# Fitting an antibody to a GntR-type helix-turn-helix domain

A helical surface that mixes acidic, basic and oily side chains poses an awkward problem: a binder must cover the hydrocarbon without stranding the charges beside it. The target here, a bacterial HTH gntR-type domain-containing protein, presented such a surface to an antibody Fv. Every structure and every statement about binding below comes from computational prediction, not measurement.

Target: MSYPPLRQQRLADVITERLEAMMLEGSLKPGQRLPPERELAERFGVSRPSLREAIQKLAARGLLTSRQGAAPL

Starting antibody: VH: QVQLVQSGAEVKKPGASVKVSCRASGYTFLARPISWVRQAPGQGLEWMGWIGPYKGRTDYSQKLQGRVTMTTDTSTNTVYMELRTLQSDDTAVYYCARFPAGMPLGDDPYSMDVWGQGTTVTVSS VL: DVVMTQSPLSLPVTLGQPASISCRSSQSPGDEFIKSFENWFQQGPGQSPRRLIYKASNRASGVPDRFSGSGSGTDFTLKISRVEAEDVGVYYCMQENLLSATFGGGTKVEIK

This is the structural model for those sequences.
Amino acid sequence: MSYPPLRQQRLADVITERLEAMMLEGSLKPGQRLPPERELAERFGVSRPSLREAIQKLAARGLLTSRQGAAPL
Amino acid sequence: QVQLVQSGAEVKKPGASVKVSCRASGYTFLARPISWVRQAPGQGLEWMGWIGPYKGRTDYSQKLQGRVTMTTDTSTNTVYMELRTLQSDDTAVYYCARFPAGMPLGDDPYSMDVWGQGTTVTVSS
Amino acid sequence: DVVMTQSPLSLPVTLGQPASISCRSSQSPGDEFIKSFENWFQQGPGQSPRRLIYKASNRASGVPDRFSGSGSGTDFTLKISRVEAEDVGVYYCMQENLLSATFGGGTKVEIK
């Protein structure tokens, strides 16, 4: 059996939802860049790889631009 | 104004289920998770879990995993908490509480900043 | 997993005098993947809890400046510089991260 700890799997999903919440409430406006990865990870209290995984999921769904910025639309 | 308004008191028998509602108003419902916290008579606060209303994601406390289900109805801005297989030690006041919004770079996204009024659930034979 | 231990469990105080409540976490704040933050809540008799302090030392909106929080690591303190009648109730520390939260057992503050 090879699995990441359940906590790690849930962490990436929770980070994704929190980033989406920033967009929904207007805390992160269209075209606005995300804070630097290091700073954002510190504010969430999470590792940079976990944050990066969440950002990649949002980018794959078209919610962030290829430049790692805020949602395009 | 921001409000969380909960459903009324419930009396249940052991083995039954209870479903408590929490209706949100005054803010962007989809943007903020809701936690559920309970308090047995004369006891402290116990975190039960949270739900993100946008996608319905949940995390439950290990103690309650398997007995609790949280859901949302986005058409009414309402969160539900269902606790199954009730026992007498599930007698408590059940609170819903809102997480702060995500970060515009200054504020902590954690901490339950707004609380519902509580729902008393009594489990007795 | 995490246990938050508060002391004292009961704190009778004279009006106008200071009060101090301690909270200790059984675990250091976090690991290489996630770290936790410490908060304080107040619950008056028959009332819902309200947030006092978040992130160890930040007062929530509307909280009087007689309340202050401090600490880091596993040890945290809530202080009331001059206790007023409306301060009676139970005070809870809470440690949380993105995945979970844990409350302390509570400290009952009452006027003697």

Numbering is sequential along each chain. Antibody residues are labelled VH or VL, and the others belong to the target. Each variant was compared with its parent, the best design up to that point.

## VH arginine 32 to tyrosine

Predicted binding stayed about the same. VH Arg32 had formed a salt bridge with Glu25, which the tyrosine only grazed. That charge pair seemed dispensable, though the arginine stayed.

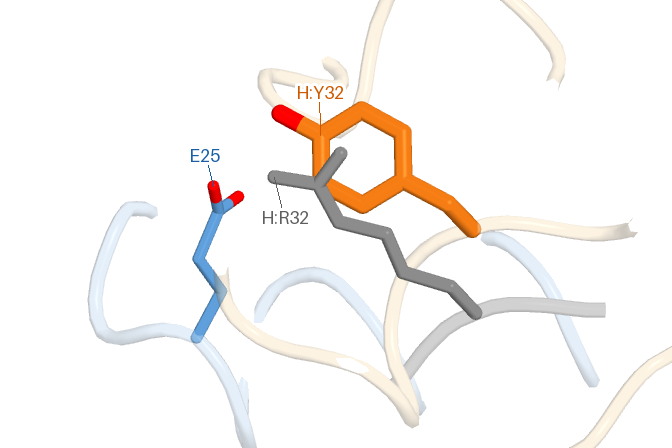
VH arginine 32 to tyrosine beside Glu25, with the old side chain gray, the new one orange and target residues blue. Throughout, dashed lines are the polar contacts of just the one model drawn; some don't hold up in repeat predictions, and the text doesn't count them.

## VL isoleucine 34 to glycine

This variant was predicted to bind much like its parent. Isoleucine had rested against Leu11, whereas glycine merely brushed Gly45, Val46 and Ser47. New contacts from the third VH loop, CDR-H3, may have compensated. The change was dropped.

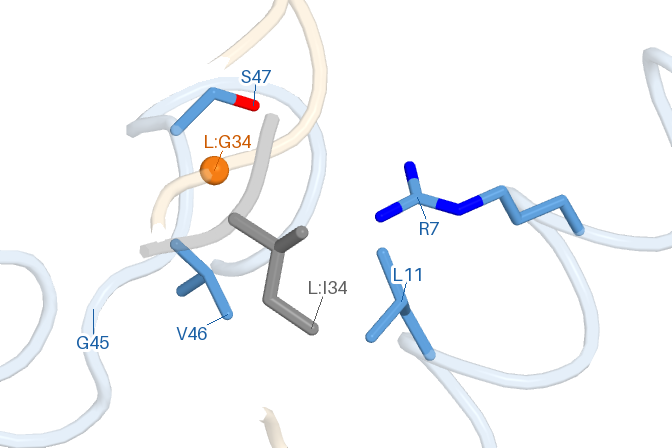
VL isoleucine 34 to glycine, with Leu11 and Gly45 to Ser47.

## VH phenylalanine 99 to leucine

The modelled affinity hardly moved, and phenylalanine remained. Both side chains only skimmed Arg18, so the ring probably offered the target little.

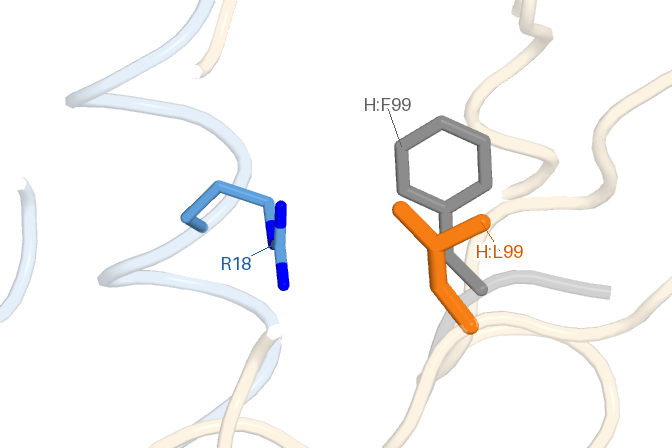
VH phenylalanine 99 to leucine near Arg18.

## VH proline 100 to tyrosine

The variant was predicted to bind more tightly and became the parent. Neither residue held a steady contact with the target, so direct contacts did not explain the gain. Elsewhere, VH Tyr54 gained a hydrogen bond to Glu20, and VH Lys55 and Arg57 settled against Glu17. Removing proline's backbone constraint may have let the loops seat differently.

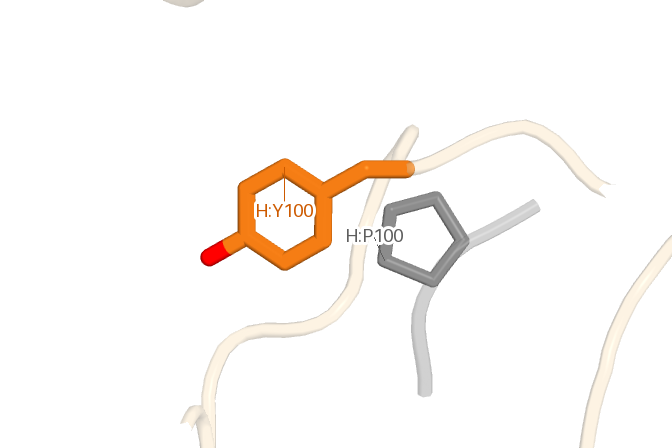
VH proline 100 to tyrosine, with the old binder overlaid on the new pose and no target residue near enough to draw.

## VH aspartate 59 to lysine

Reversing this charge left predicted binding essentially level. The aspartate's salt bridge to Arg10 vanished and lysine found no lasting partner. New hydrogen bonds from VH Tyr100 to Arg18 and the Arg43 backbone perhaps offset the loss. Aspartate was retained.

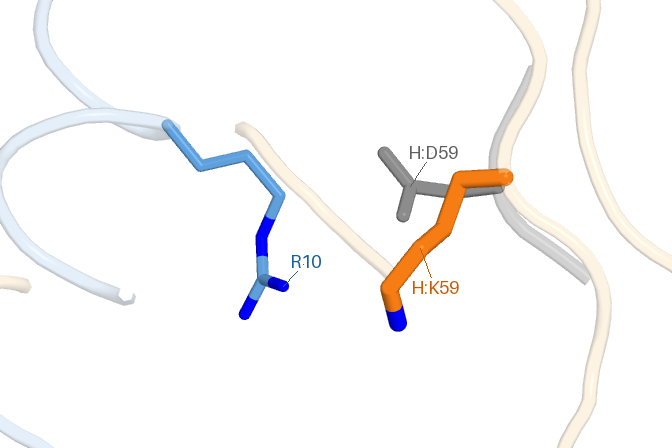
VH aspartate 59 to lysine near Arg10.

## VH lysine 55 to arginine

No real shift in affinity was predicted, so lysine stayed. Arginine kept the contact with Glu17 and added a salt bridge to Glu20, but it also approached the like-charged Arg61, and VH Tyr54 lost its hydrogen bond. These effects plausibly cancelled.

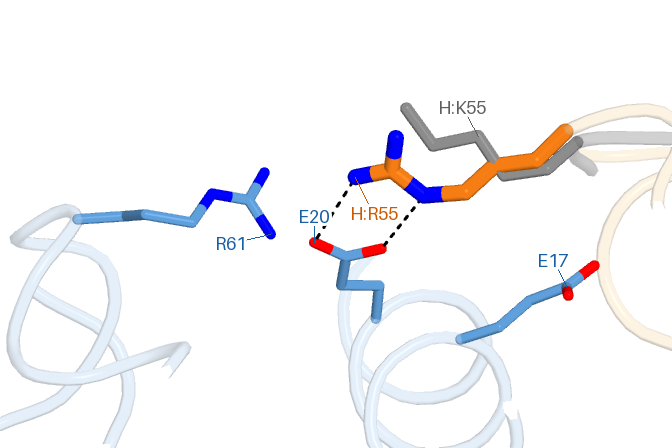
VH lysine 55 to arginine among Glu17, Glu20 and Arg61.

## VH tyrosine 54 to tryptophan, VH aspartate 59 to tyrosine and VL leucine 98 to methionine

Together, these changes were predicted to bind about as well as the parent, and none was kept. Tryptophan preserved the hydrogen bond to Glu20 and added contact with Glu17. VH Tyr59 lay against Arg10 without the salt bridge. Methionine retained leucine's contacts with Leu11, Val14 and Phe44 while reaching Ile15, Arg18 and Val46. Touching more of the target brought no evident net benefit.

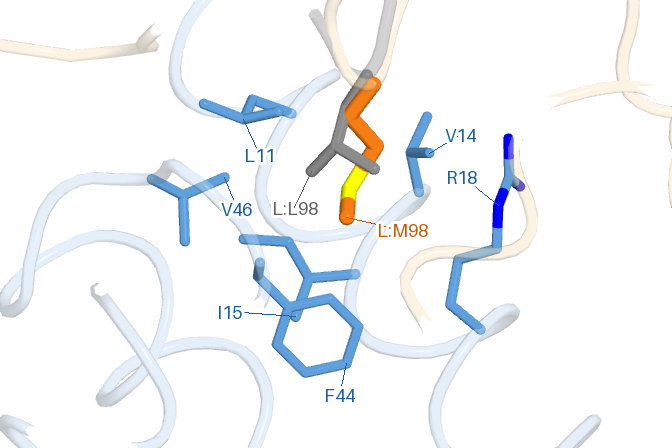
VL leucine 98 to methionine, with Leu11, Val14, Ile15, Arg18, Phe44 and Val46.

## VL leucine 98 to arginine

This variant was predicted to bind far more weakly and was discarded. Leucine had nestled against Leu11, Val14 and Phe44. With arginine, the complex could not be modelled reliably, leaving its contacts unknown. A likely cause was the cost of burying a positive charge in an oily patch near Arg18.

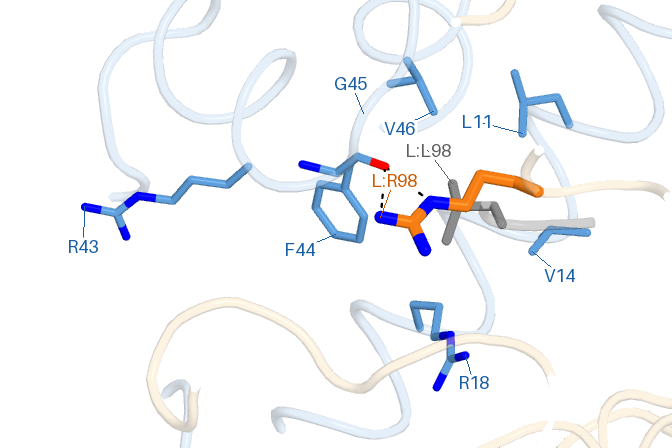
VL leucine 98 to arginine, with Leu11, Val14, Arg18 and Phe44.

## VH leucine 30 to glycine, VH tyrosine 54 to phenylalanine and VL leucine 99 to phenylalanine

Much weaker binding was predicted for this set, which gave no trustworthy pose and was rejected. In the parent, VH Leu30 had grazed Ala21 and Leu24, VH Tyr54 had hydrogen-bonded to Glu20, and VL Leu99 had leaned on Leu11. A looser loop, a missing hydroxyl or a crowded ring could each have contributed.

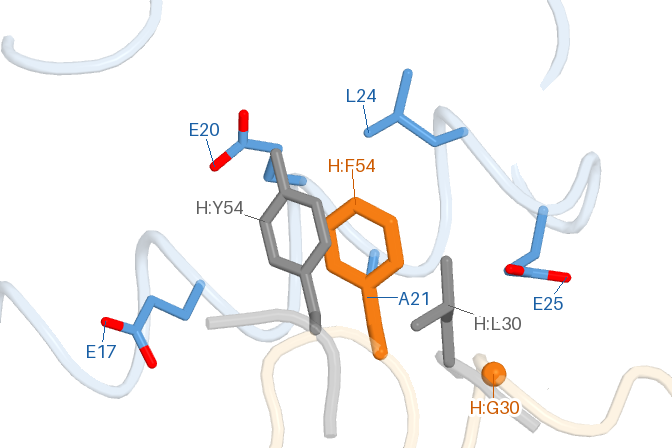
VH tyrosine 54 to phenylalanine and VH leucine 30 to glycine, with Glu17, Glu20, Ala21, Leu24 and Glu25.

## VH glycine 52 to phenylalanine

Predicted binding tightened, and the change was carried forward. Glycine had made no stable contact, whereas the new ring lay across Glu17, Arg18 and Ala21. It probably filled vacant space over the small alanine. Glutamate and arginine can suit an aromatic neighbour because their charged tips sit on hydrocarbon stems.

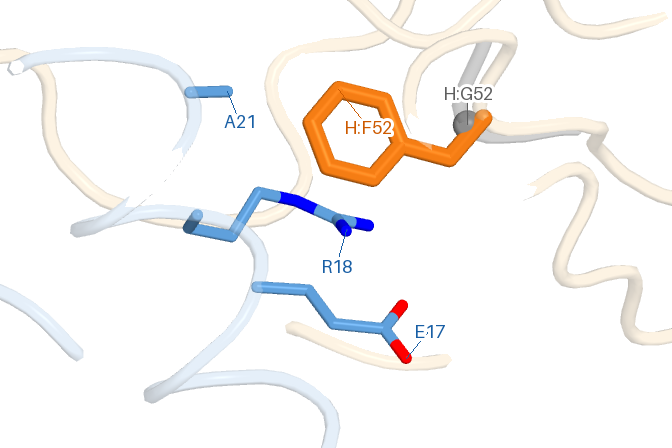
VH glycine 52 to phenylalanine against Glu17, Arg18 and Ala21.

## VL isoleucine 34 to aspartate

The computed affinity was little altered, and isoleucine stayed. Aspartate gave up Leu11, touched Val46 and made a backbone hydrogen bond with Gly45. VL Phe33 took over contact with Leu11, suggesting that this loop could rearrange around a change.

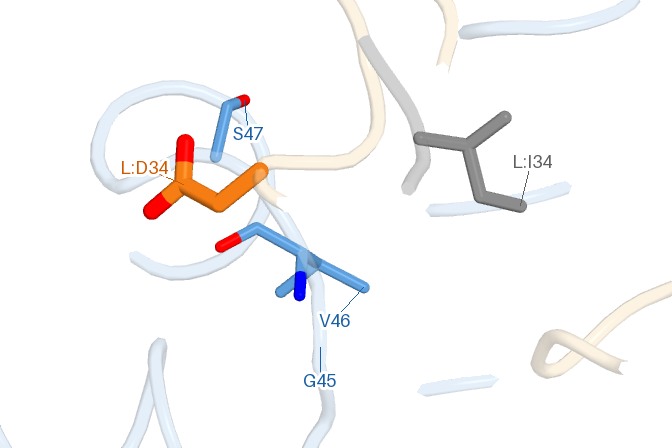
VL isoleucine 34 to aspartate near Gly45, Val46 and Ser47, with the old binder overlaid on the new pose.

## VL phenylalanine 33 to aspartate

Binding was predicted to be about equal, so the parent stood. Aspartate lost the ring's contact with Tyr3 but still touched Gln8 and kept the backbone hydrogen bond with Ser47. That bond needs no particular side chain, which may explain the tolerance.

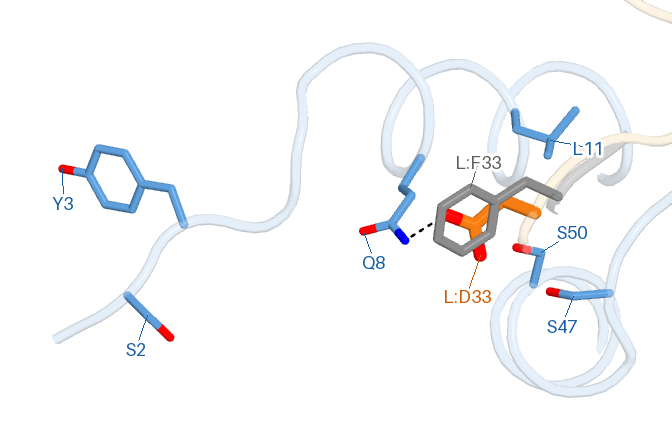
VL phenylalanine 33 to aspartate, with Tyr3, Gln8 and Ser47.

## VH tyrosine 54 to arginine, VH arginine 57 to tyrosine and VL leucine 98 to glutamate

The combination was predicted to bind more weakly and was set aside. VH Arg54 formed salt bridges with Glu17 and Glu20 but abandoned Ala21 and Leu24. VH Tyr57 touched Asp13 and Glu17 without the former salt bridge to Glu17. VL Glu98 paired with Arg18, yet lost Val14 and put a charge beside Leu11 and Phe44. The new ion pairs may not have repaid the lost nonpolar contact, though no single change could be blamed.

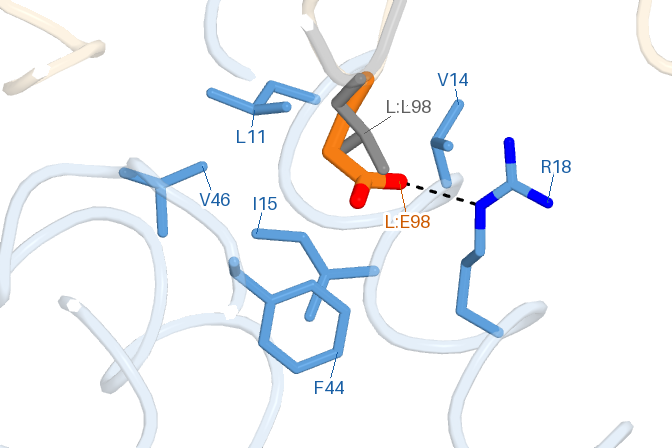
VL leucine 98 to glutamate, with Leu11, Val14, Arg18 and Phe44.

## VH alanine 101 to proline, VH proline 109 to serine and VL phenylalanine 33 to aspartate

This variant was predicted to bind more tightly, and all three changes entered the parent. VH Ala101 had only brushed Arg18, whereas proline's backbone hydrogen-bonded to it, and VH Tyr100 now lay against it too. Neither residue at VH 109 engaged the target steadily. VL Asp33 kept the backbone bond to Ser47 but lost the contacts with Tyr3 and Gln8. Since that change alone had been neutral, the gain plausibly involved a reshaped CDR-H3, although the two VH changes were never separated.

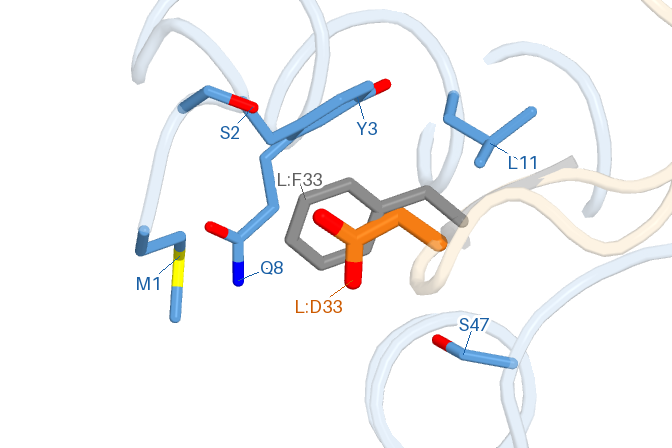
VL phenylalanine 33 to aspartate, with Tyr3, Gln8, Leu11 and Ser47.

## VL isoleucine 34 to aspartate, VL glutamate 38 to leucine and VL alanine 56 to valine

The prediction showed no clear difference in binding, and the set was not adopted. Aspartate left Leu11 and only skimmed Arg7, while VL 38 and 56 made no consistent target contact before or after. Backbone bonds to Gly45 and Ser47 disappeared, so even these appeared negotiable.

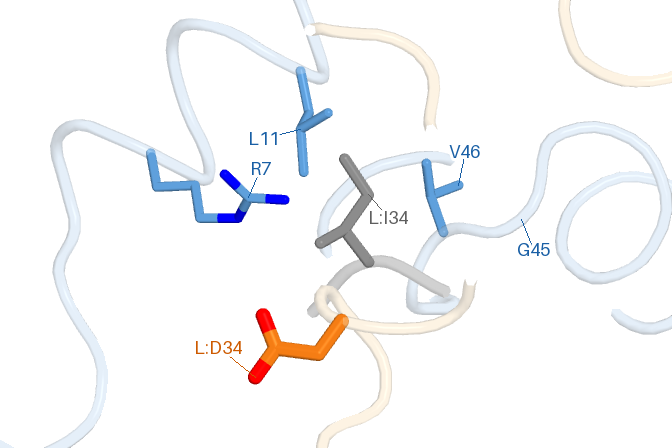
VL isoleucine 34 to aspartate, with Arg7, Leu11, Gly45 and Val46.

## VH tyrosine 100 to asparagine, VH proline 104 to threonine and VL aspartate 33 to tyrosine

Expected affinity remained close to that of the parent, which was kept. Asparagine replaced the ring's contact with Arg18 with a hydrogen bond, while VH Pro101 lost its own. Threonine loosened proline's hold on Met22 and Phe44, but VH Met103 gained contact with Arg18 and Phe44. VL Tyr33 reached Gln8 and preserved the Ser47 bond. Gains and losses apparently balanced.

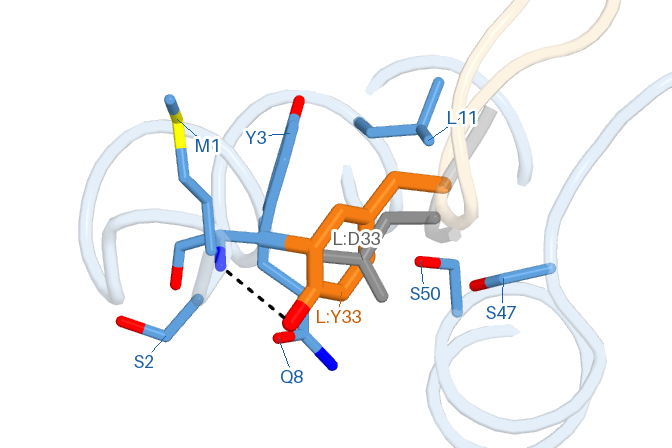
VL aspartate 33 to tyrosine, with Gln8 and Ser47.

## The resulting antibody

The best design carried VH Phe52, Tyr100, Pro101 and Ser109, along with VL Asp33. It was predicted to bind far more tightly than the starting antibody, with a confidently modelled interface.

Final sequence: VH: QVQLVQSGAEVKKPGASVKVSCRASGYTFLARPISWVRQAPGQGLEWMGWIFPYKGRTDYSQKLQGRVTMTTDTSTNTVYMELRTLQSDDTAVYYCARFYPGMPLGDDSYSMDVWGQGTTVTVSS VL: DVVMTQSPLSLPVTLGQPASISCRSSQSPGDEDIKSFENWFQQGPGQSPRRLIYKASNRASGVPDRFSGSGSGTDFTLKISRVEAEDVGVYYCMQENLLSATFGGGTKVEIK

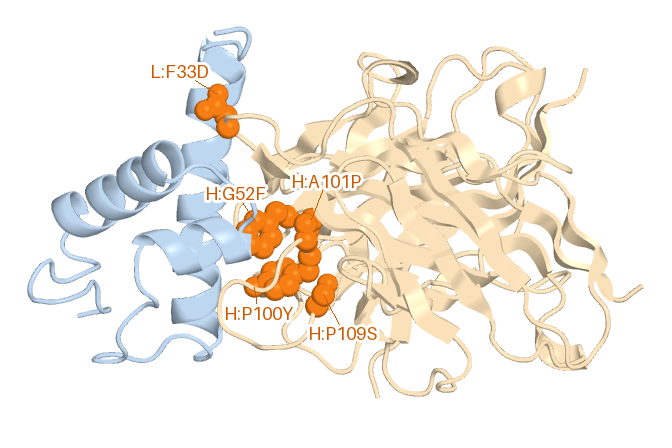
The final complex, with the target pale blue, the antibody pale orange and changed side chains as orange spheres.

## What this target wants from a binder

The predictions favored covering the helix from Glu17 to Leu24 with aromatic side chains: phenylalanine at VH 52, and a ring able to donate a hydrogen bond to Glu20 at VH 54. In CDR-H3, the best model placed VH Tyr100 and the Pro101 backbone against Arg18, with nonpolar VH Pro104 and Leu105 over Met22. Beside Phe44 and Leu11, the favored residues were aliphatic: leucine or perhaps methionine at VL 98, and leucine at VL 99.

VH Lys55 and Arg57 complemented Glu20 and Glu17, while the salt bridges from VH 32 and 59 looked replaceable. VL 33 and 34 accepted very different side chains. The predictions argued against charge at VL 98, especially arginine, and more tentatively against trading nonpolar coverage for extra salt bridges.